# A nanobody against a Kouleothrix monooxygenase

A proline on a target helix sits among the side chains of two nanobody loops, and the third loop, CDR3, reaches along a neighboring stretch rich in arginine. The target is an antibiotic biosynthesis monooxygenase from Kouleothrix sp. All structures and binding effects here are computed estimates, untested by experiment.

Target sequence: MIALTVSIEVLPEHIDAFIAATLANAHGARSEPGNLRFDVLRAEDNPQHFTLYEVYASAEALAAHRETPHYQRWLADVTPWMARPRTRVISQLLFFGDAAIH

Starting nanobody: QVQLVESGGGLVQAGGSLRLSCAASGFTSRILAYHWYRQAPGKEREWVAAINTGRDSAHYADSVKGRFTISRDNAKNTVYLQMNSLKPEDTAVYYCNVRTEDPEGDQSSYWGQGTQVTVSA

Computed backbone of the complex, before any changes:
């Protein structure tokens, strides 16, 4: 299992549109057989800063995610709204704390 | 080699028009979007407009909406900024910025040299 942490700064004029597009991508990602988690986080002390926390079964599952129509639509829509290029950190999962949250 | 060549700046009277161009060449990663930024003397650089390469969806800062139009020519890898109804407050160096993504999903940003726009009262 691998984790992906994505940091995004969004232009202030586009925050609502960014949220809507990103939630649509998150729902699409959760339907992928190789996606185990997709969290969308907004920083409270910087409302333009977002974090995506994603978990995939493998590197191949992450590569498959990037080929989906919902990811490609998200990428095309949101890239103009980013203040700078997003950053990504790929991590080894040392502990997976999700047993199911209801 | 990656190159961004900006042109079309100059001196114009208030109410006039200018068209900026930015020609992109030498890119091996996929271009996702073009941005225009501007920086007036003594001010921080500010975002002006953006266009994505997939749908040609255009986006504008509130200060330029209705006056500026961003467009591109896909065959020439060139982005344009049509600036109408220019105001002295639009006086700045205008920068082209290109956003790319490599096959690993990592993004990069490239800047042009800038072109001066001066709007006289």

Numbering runs sequentially along each chain, with no antibody scheme. Every substitution is in the binder, and each variant is compared with the template, the best design so far.

## CDR3 and CDR2 among the target's charges

Q: Does G105S with S109V leave predicted binding unchanged?

A: No, it goes down, and the model cannot place the binder confidently. In CDR3, Gly105 makes backbone hydrogen bonds to target Arg86 and Arg88, while Ser109 rests on target Pro85. Glycine may allow a bend that serine resists, but valine could also be responsible.

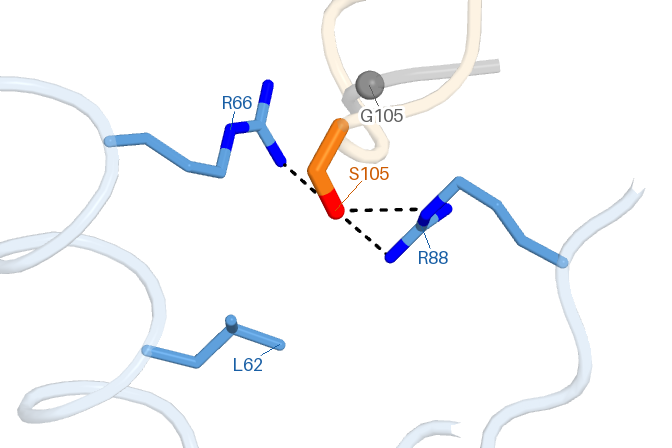
G105S near target Leu62, Arg66 and Arg88, with the old side chain gray, the new one orange and target residues blue. Throughout, dashed lines are the polar contacts of just the one model drawn; the text counts only contacts that most of the models share.

Q: Could you tell me whether R55E with D106N tends to improve or spoil predicted binding?

A: It tends to spoil it, leaving no reliable pose. The binder's Arg55 forms a salt bridge with target Asp77, though close to the like-charged Arg73, and its Asp106 pairs with target Arg88. Reversing one charge and neutralizing the other plausibly undoes both pairings.

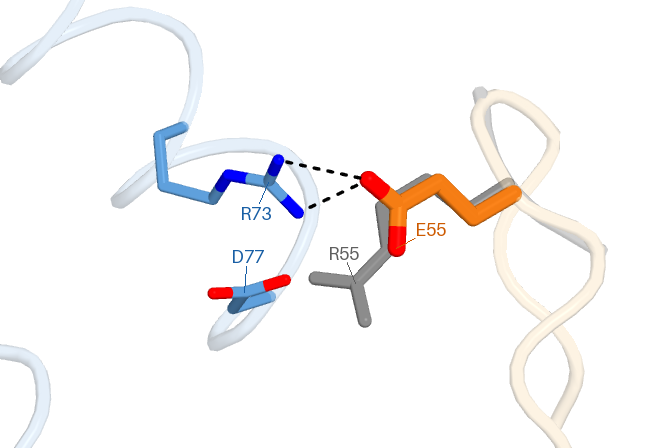
R55E with target Arg73 and Asp77.

Q: Is E101Q a predicted upgrade over the template?

A: No, it's a downgrade, with an uncertain placement. Glu101 in CDR3 lies against target Leu75 and forms a salt bridge with Arg86. Glutamine has nearly the same shape without the charge, which may matter in this template.

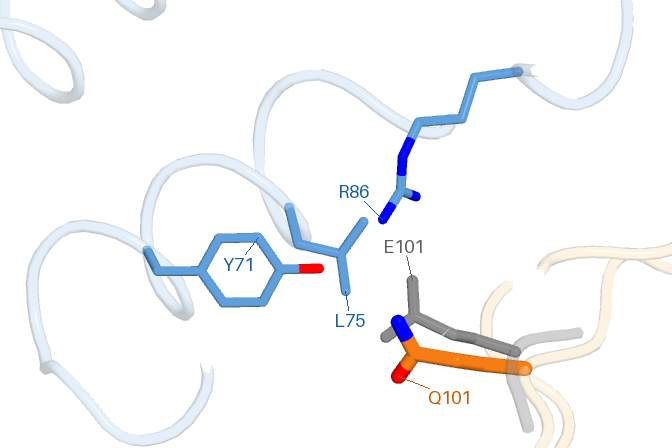
E101Q with target Tyr71, Leu75 and Arg86.

## Around the target's Pro85

Q: Does S109E sacrifice predicted binding strength?

A: No, strength improves greatly, and this variant becomes the template. Glu109 rests on target Pro85 just as serine does, so the contacts do not explain the gain. A negative charge may suit the surroundings of target Arg84 and Arg86, although no new salt bridge appears.

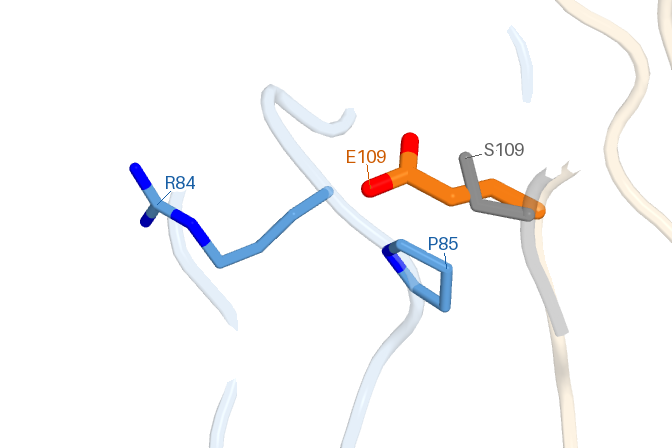
S109E with target Arg84 and Pro85.

Q: If the binder carried R99I and D106I, would its modeled binding get stronger?

A: No, it would weaken sharply, with no dependable pose. Arg99 in CDR3 lies against target Thr79, Arg84 and Pro85 and hydrogen-bonds to the backbone of Met82 and Ala83. Isoleucine's side chain can supply neither those bonds nor Asp106's salt bridge to target Arg88, and either loss could matter.

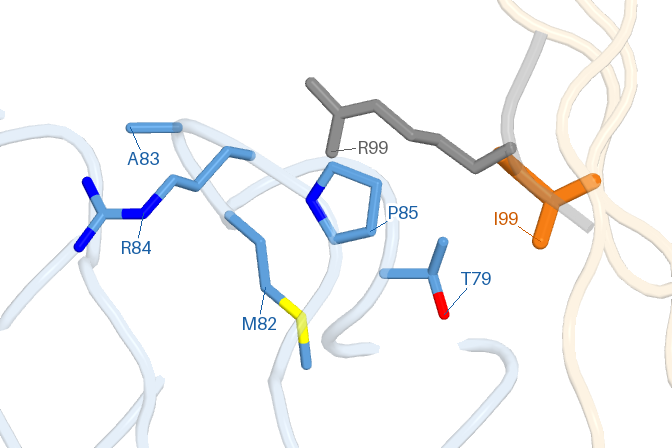
R99I with target Thr79, Met82, Ala83, Arg84 and Pro85.

Q: Do R99I and E109Q leave computed binding unchanged?

A: No, it falls a long way, and the placement is again doubtful. Asp106 stays this time, but the binder gives up Arg99's hydrogen-bonding group and the charge beside target Pro85. Suspicion falls on the recurring R99I, without clearing E109Q.

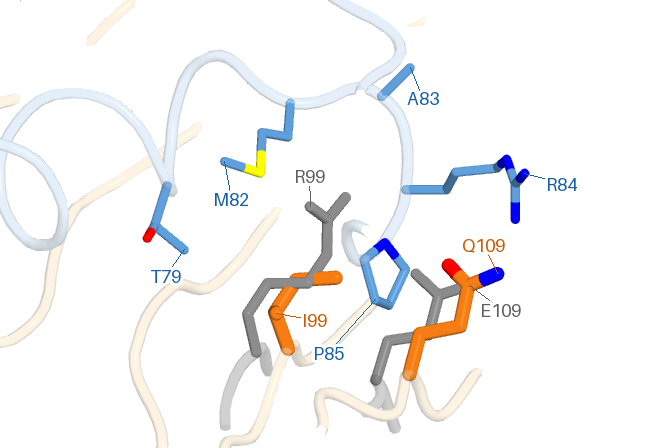
R99I and E109Q with target Thr79, Met82, Ala83, Arg84 and Pro85.

## The helix face at the target's Leu75 and Thr79

Q: Would you say L32M with E101Q improves or spoils predicted binding?

A: It improves it, and both substitutions enter the template. Met32 in CDR1 covers target Leu75 and Thr79 as leucine does. Gln101 keeps Glu101's contact with target Leu75 and hydrogen bond to Tyr71, and replaces the Arg86 salt bridge with a hydrogen bond.

Nearby, the binder's Pro103 gains a backbone bond to target Arg66, and Gln107 trades its bond to the target's Arg86 backbone for one to Thr79. Since E101Q alone hurts the starting design, its effect may depend on the company of Met32 or Glu109.

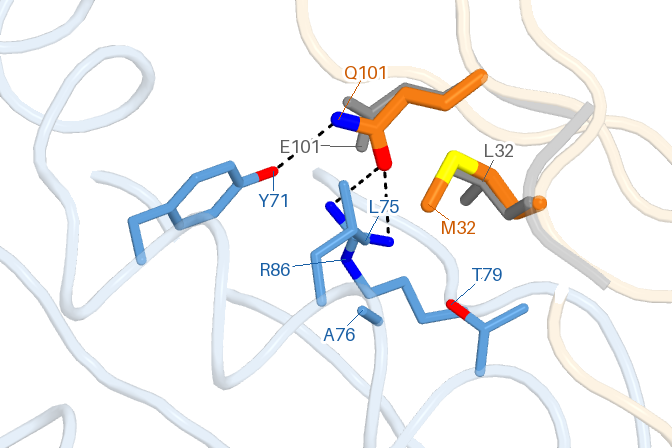
E101Q and L32M with target Tyr71, Leu75, Ala76, Thr79 and Arg86.

Q: Is R30Q with Q107T an upgrade for modeled binding?

A: No, it's a large downgrade, and the model settles on no clear arrangement. Arg30 in CDR1 hydrogen-bonds to target Gln72, while Gln107 in CDR3 bonds to target Thr79 and lies along Pro85 and Arg86. Both replacements are polar but shorter, so they may fail to reach.

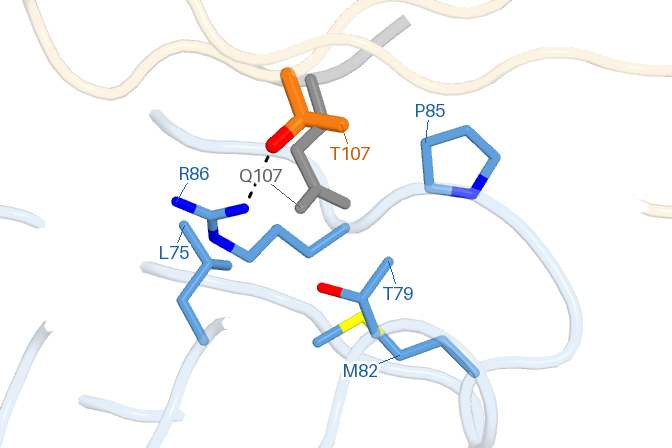
Q107T with target Leu75, Thr79, Met82, Pro85 and Arg86.

## CDR3 along the target's loop and strand

Q: Do R99F and G105L sacrifice predicted strength?

A: Yes, a great deal, along with confidence in the pose. Phenylalanine's ring cannot make Arg99's hydrogen bonds to the target's Met82 and Ala83 backbone. Leucine adds bulk where Gly105 brings the binder's backbone against target Arg86 and Arg88. Either could disturb CDR3.

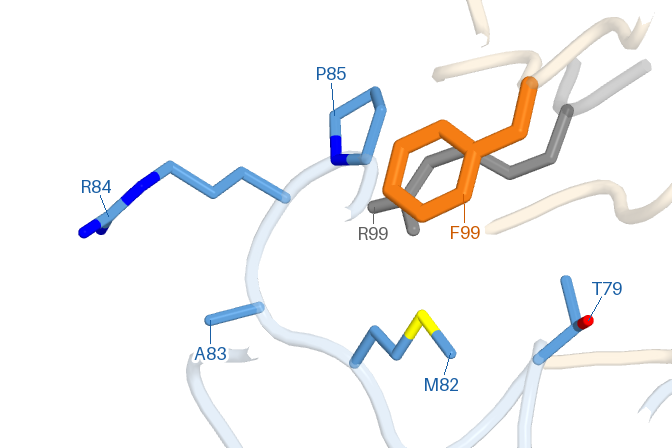
R99F with target Thr79, Met82, Ala83, Arg84 and Pro85.

Q: If the binder carried G105P and S108Y, would binding be expected to strengthen?

A: No, it would be much weaker, with no trustworthy placement. Proline restricts the backbone and lacks an amide hydrogen, a likely problem where Gly105 bonds to target Arg86 and Arg88. Tyrosine also puts a large ring where Ser108 only grazes target Pro85, so the cause remains shared or uncertain.

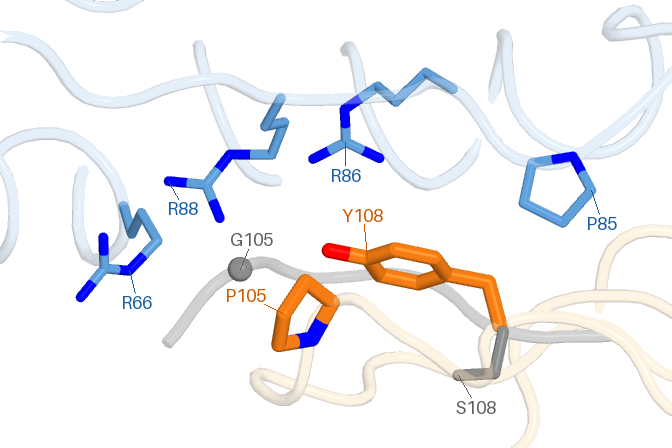
G105P and S108Y, laid onto the earlier design's pose, with target Arg66, Pro85, Arg86 and Arg88.

Q: Does E104D leave predicted binding unchanged?

A: Yes, about unchanged, and the template keeps Glu104. Both residues bond to target Arg66 and Arg88 through their backbone, which probably makes side-chain length unimportant. Farther away, the binder's His59 loses its hydrogen bond to target Trp81 without evident cost.

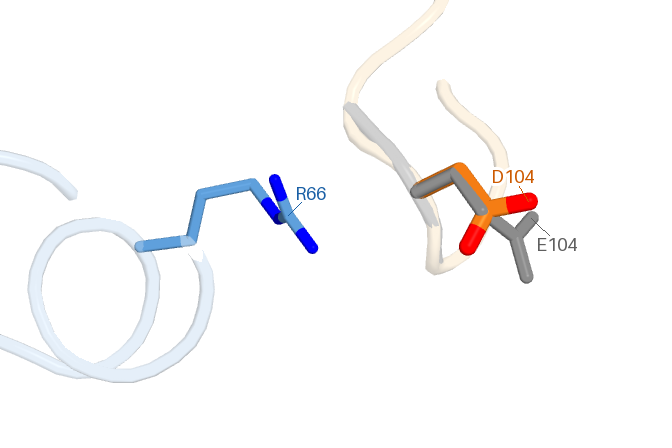
E104D with target Arg66.

Q: Could you say whether R55K with R99Y tends to help or harm computed binding?

A: It harms it severely. Lys55 preserves the salt bridge to target Asp77. Tyr99 keeps arginine's contacts, adding packing on target Met82 and a bond to the Arg84 backbone. Elsewhere, however, the binder's Arg30 lets go of target Gln72, Asn52 no longer packs against Ala76, and Pro103 loses Arg66. A good local fit may come at the expense of the wider interface.

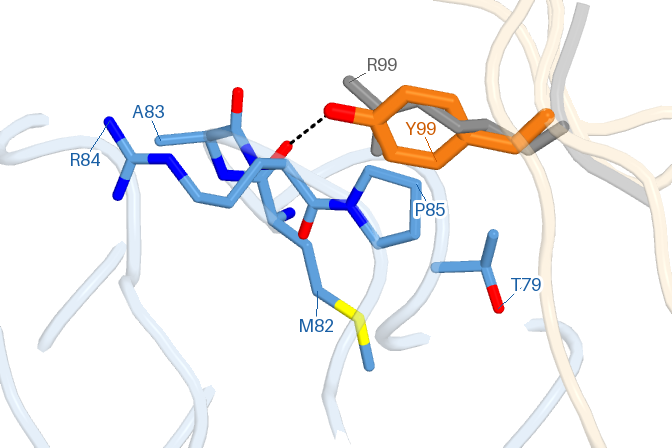
R99Y with target Thr79, Met82, Ala83, Arg84 and Pro85.

## The target's helix and the loop beyond it

Q: Is M32L with G54A a predicted upgrade over the template?

A: Yes, a large one, and both are carried forward. The restored Leu32 covers target Leu75 and Thr79 as methionine does. In CDR2, Ala54 brushes target Ala76, where glycine has no steady contact. The binder's Gln107 switches from target Thr79 back to the Arg86 backbone, and Gly105 loses its bond to Arg88.

These small shifts hardly explain the gain. Alanine may steady CDR2, or leucine may fit more snugly, but neither is tested alone.

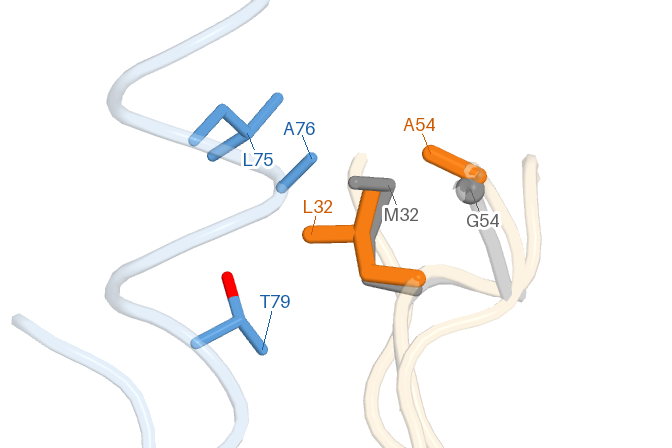
M32L and G54A with target Leu75, Ala76 and Thr79.

Q: Do L32T and R99P sacrifice modeled binding strength?

A: Yes, heavily, and no convincing pose emerges. Threonine offers less nonpolar surface than Leu32 to target Leu75 and Thr79. Proline lacks Arg99's reach to the target's Met82 and Ala83 backbone and may also distort the base of CDR3.

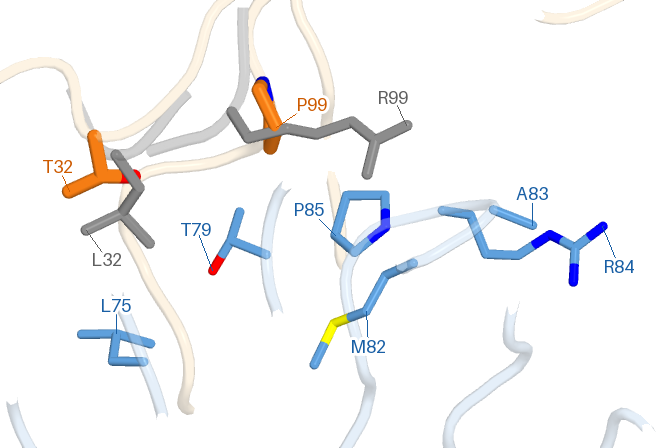
R99P and L32T, laid onto the earlier design's pose, with target Leu75, Thr79, Met82, Ala83, Arg84 and Pro85.

Q: If the binder carried R55K and R99N, would its predicted binding get stronger?

A: No, it would weaken greatly, and its position becomes unclear. Lysine retains the charge that pairs with target Asp77. Asparagine can donate hydrogen bonds but is probably too short to replace Arg99 between target Thr79 and Pro85. That makes it the likelier cause, though unproven.

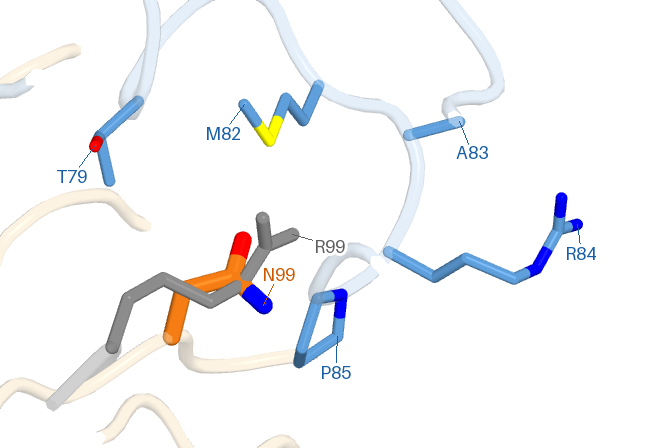
R99N with target Thr79, Met82, Ala83, Arg84 and Pro85.

Q: Does Q107I leave predicted binding unchanged?

A: No, it drops steeply. Isoleucine keeps contact with target Arg86 and adds Leu75 and Pro85, but forfeits glutamine's hydrogen bond to the Arg86 backbone. The binder's Arg99 gains a bond to the target's Thr79 backbone yet leaves Pro85, while Ala33 and His59 slip off target Thr79 and Pro80, respectively. Extra nonpolar contact apparently cannot replace the amide here.

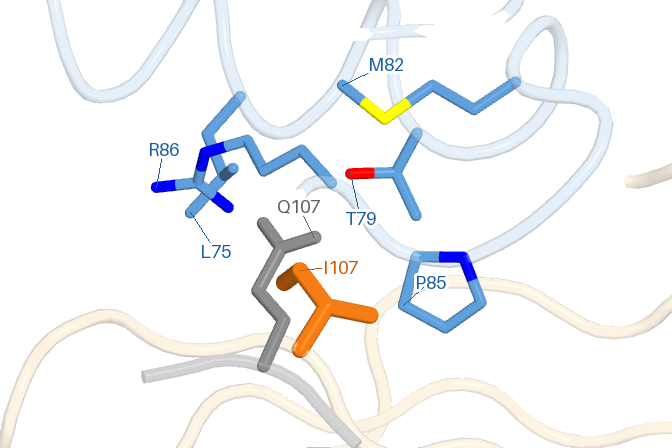
Q107I with target Leu75, Thr79, Met82, Pro85 and Arg86.

Q: Would you tell me whether L32R with I51L improves or spoils modeled binding?

A: It spoils it badly. Arg32 touches target Leu75 but not Thr79, and Leu51 in CDR2 loses isoleucine's faint contact with target Pro80. The binder's Arg30, Ala33 and His59 lose interactions with target Gln72, Thr79 and Trp81, respectively, and new contacts from Gly105 and Gln107 do not compensate. A charge on this largely nonpolar patch is a plausible cause, though I51L may contribute.

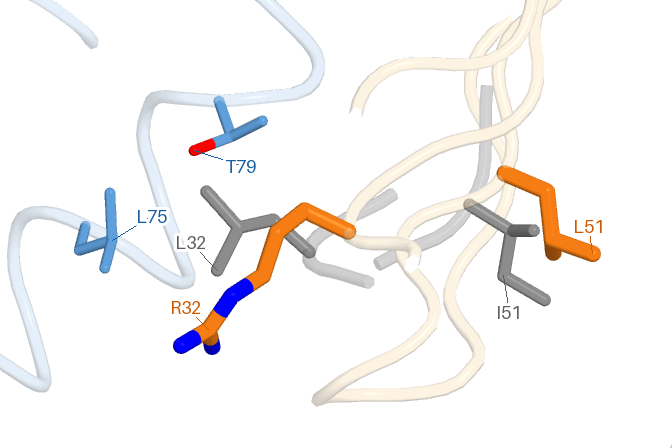
L32R and I51L with target Leu75 and Thr79.

## The edges of the interface

Q: Is R55G an upgrade for predicted binding?

A: No, it's a sideways move, and Arg55 stays. Glycine gives up the salt bridge to target Asp77 and makes no lasting contact. That bridge therefore seems dispensable in this template, which suggests that the earlier losses involving R55K owe more to position 99.

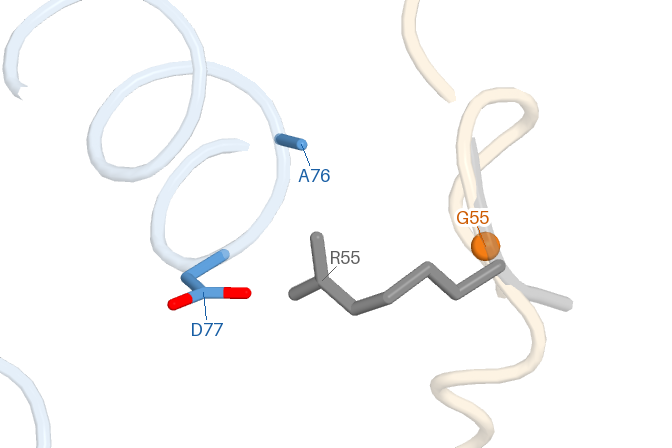
R55G with target Ala76 and Asp77.

Q: Does E109D sacrifice computed binding strength?

A: No, strength is roughly preserved, and the template keeps Glu109. Aspartate also rests on target Pro85. The binder's Arg99 exchanges its bond to the target's Ala83 backbone for one to Thr79, Gly105 and Gln107 gain bonds, and Ala33 and His59 lose some packing. The similar outcome fits the idea that charge matters more than length here.

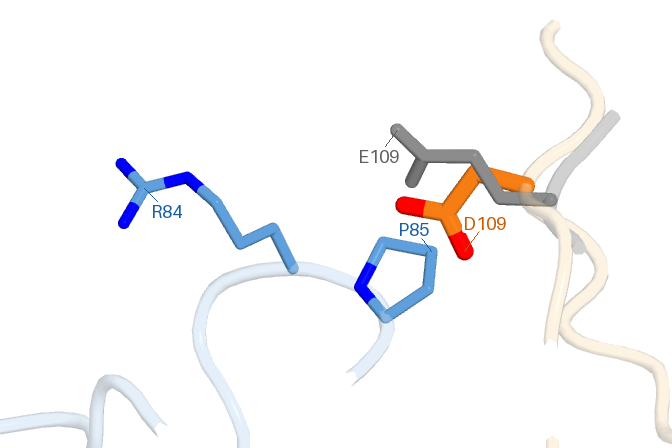
E109D with target Arg84 and Pro85.

## What the target favors

The best design carries G54A, E101Q and S109E. It is predicted to bind far better than the starting nanobody, with a confidently modeled interface.

Its sequence: QVQLVESGGGLVQAGGSLRLSCAASGFTSRILAYHWYRQAPGKEREWVAAINTARDSAHYADSVKGRFTISRDNAKNTVYLQMNSLKPEDTAVYYCNVRTQDPEGDQSEYWGQGTQVTVSA

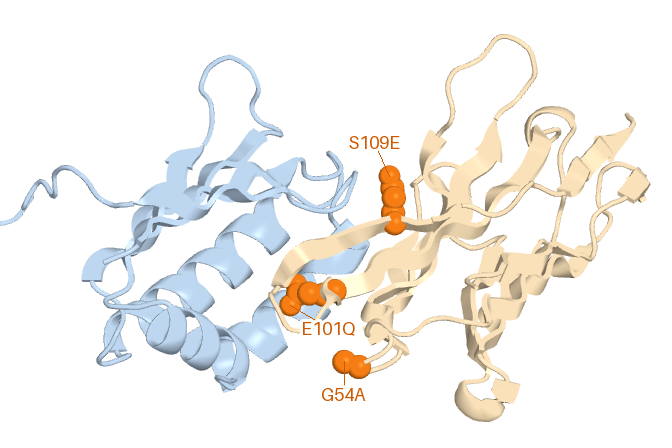
The whole final complex, with the target pale blue, the binder pale orange and side chains that differ from the start as orange spheres.

The predictions favor a binder that surrounds target Pro80, here with Ala33, His35, Ala50, Asn52 and His59. Framework Trp47 covers target Leu11, Glu13 and His14, and Tyr37 bonds to the target's Ala83 backbone, though none of these binder positions is varied. Along the helix, the favored design has nonpolar Leu32 over target Leu75 and Thr79, small Ala54 near Ala76, and Arg30 reaching Gln72.

In CDR3, the predictions favor long polar side chains that reach the target's backbone: arginine at 99 and glutamine at 107. They also favor an acid at 109 and retain glycine at 105 and aspartate at 106, beside target Arg86 and Arg88. Glutamine at 101 suits the later templates but not the starting design. Position 104 accepts either acid, and position 55 can do without its salt bridge.

The modeled outcomes argue most directly against isoleucine at 107. With less certainty, because those substitutions come in pairs, they also discourage replacing Arg99 or Gly105, removing the charge at 106, and putting threonine or arginine at 32.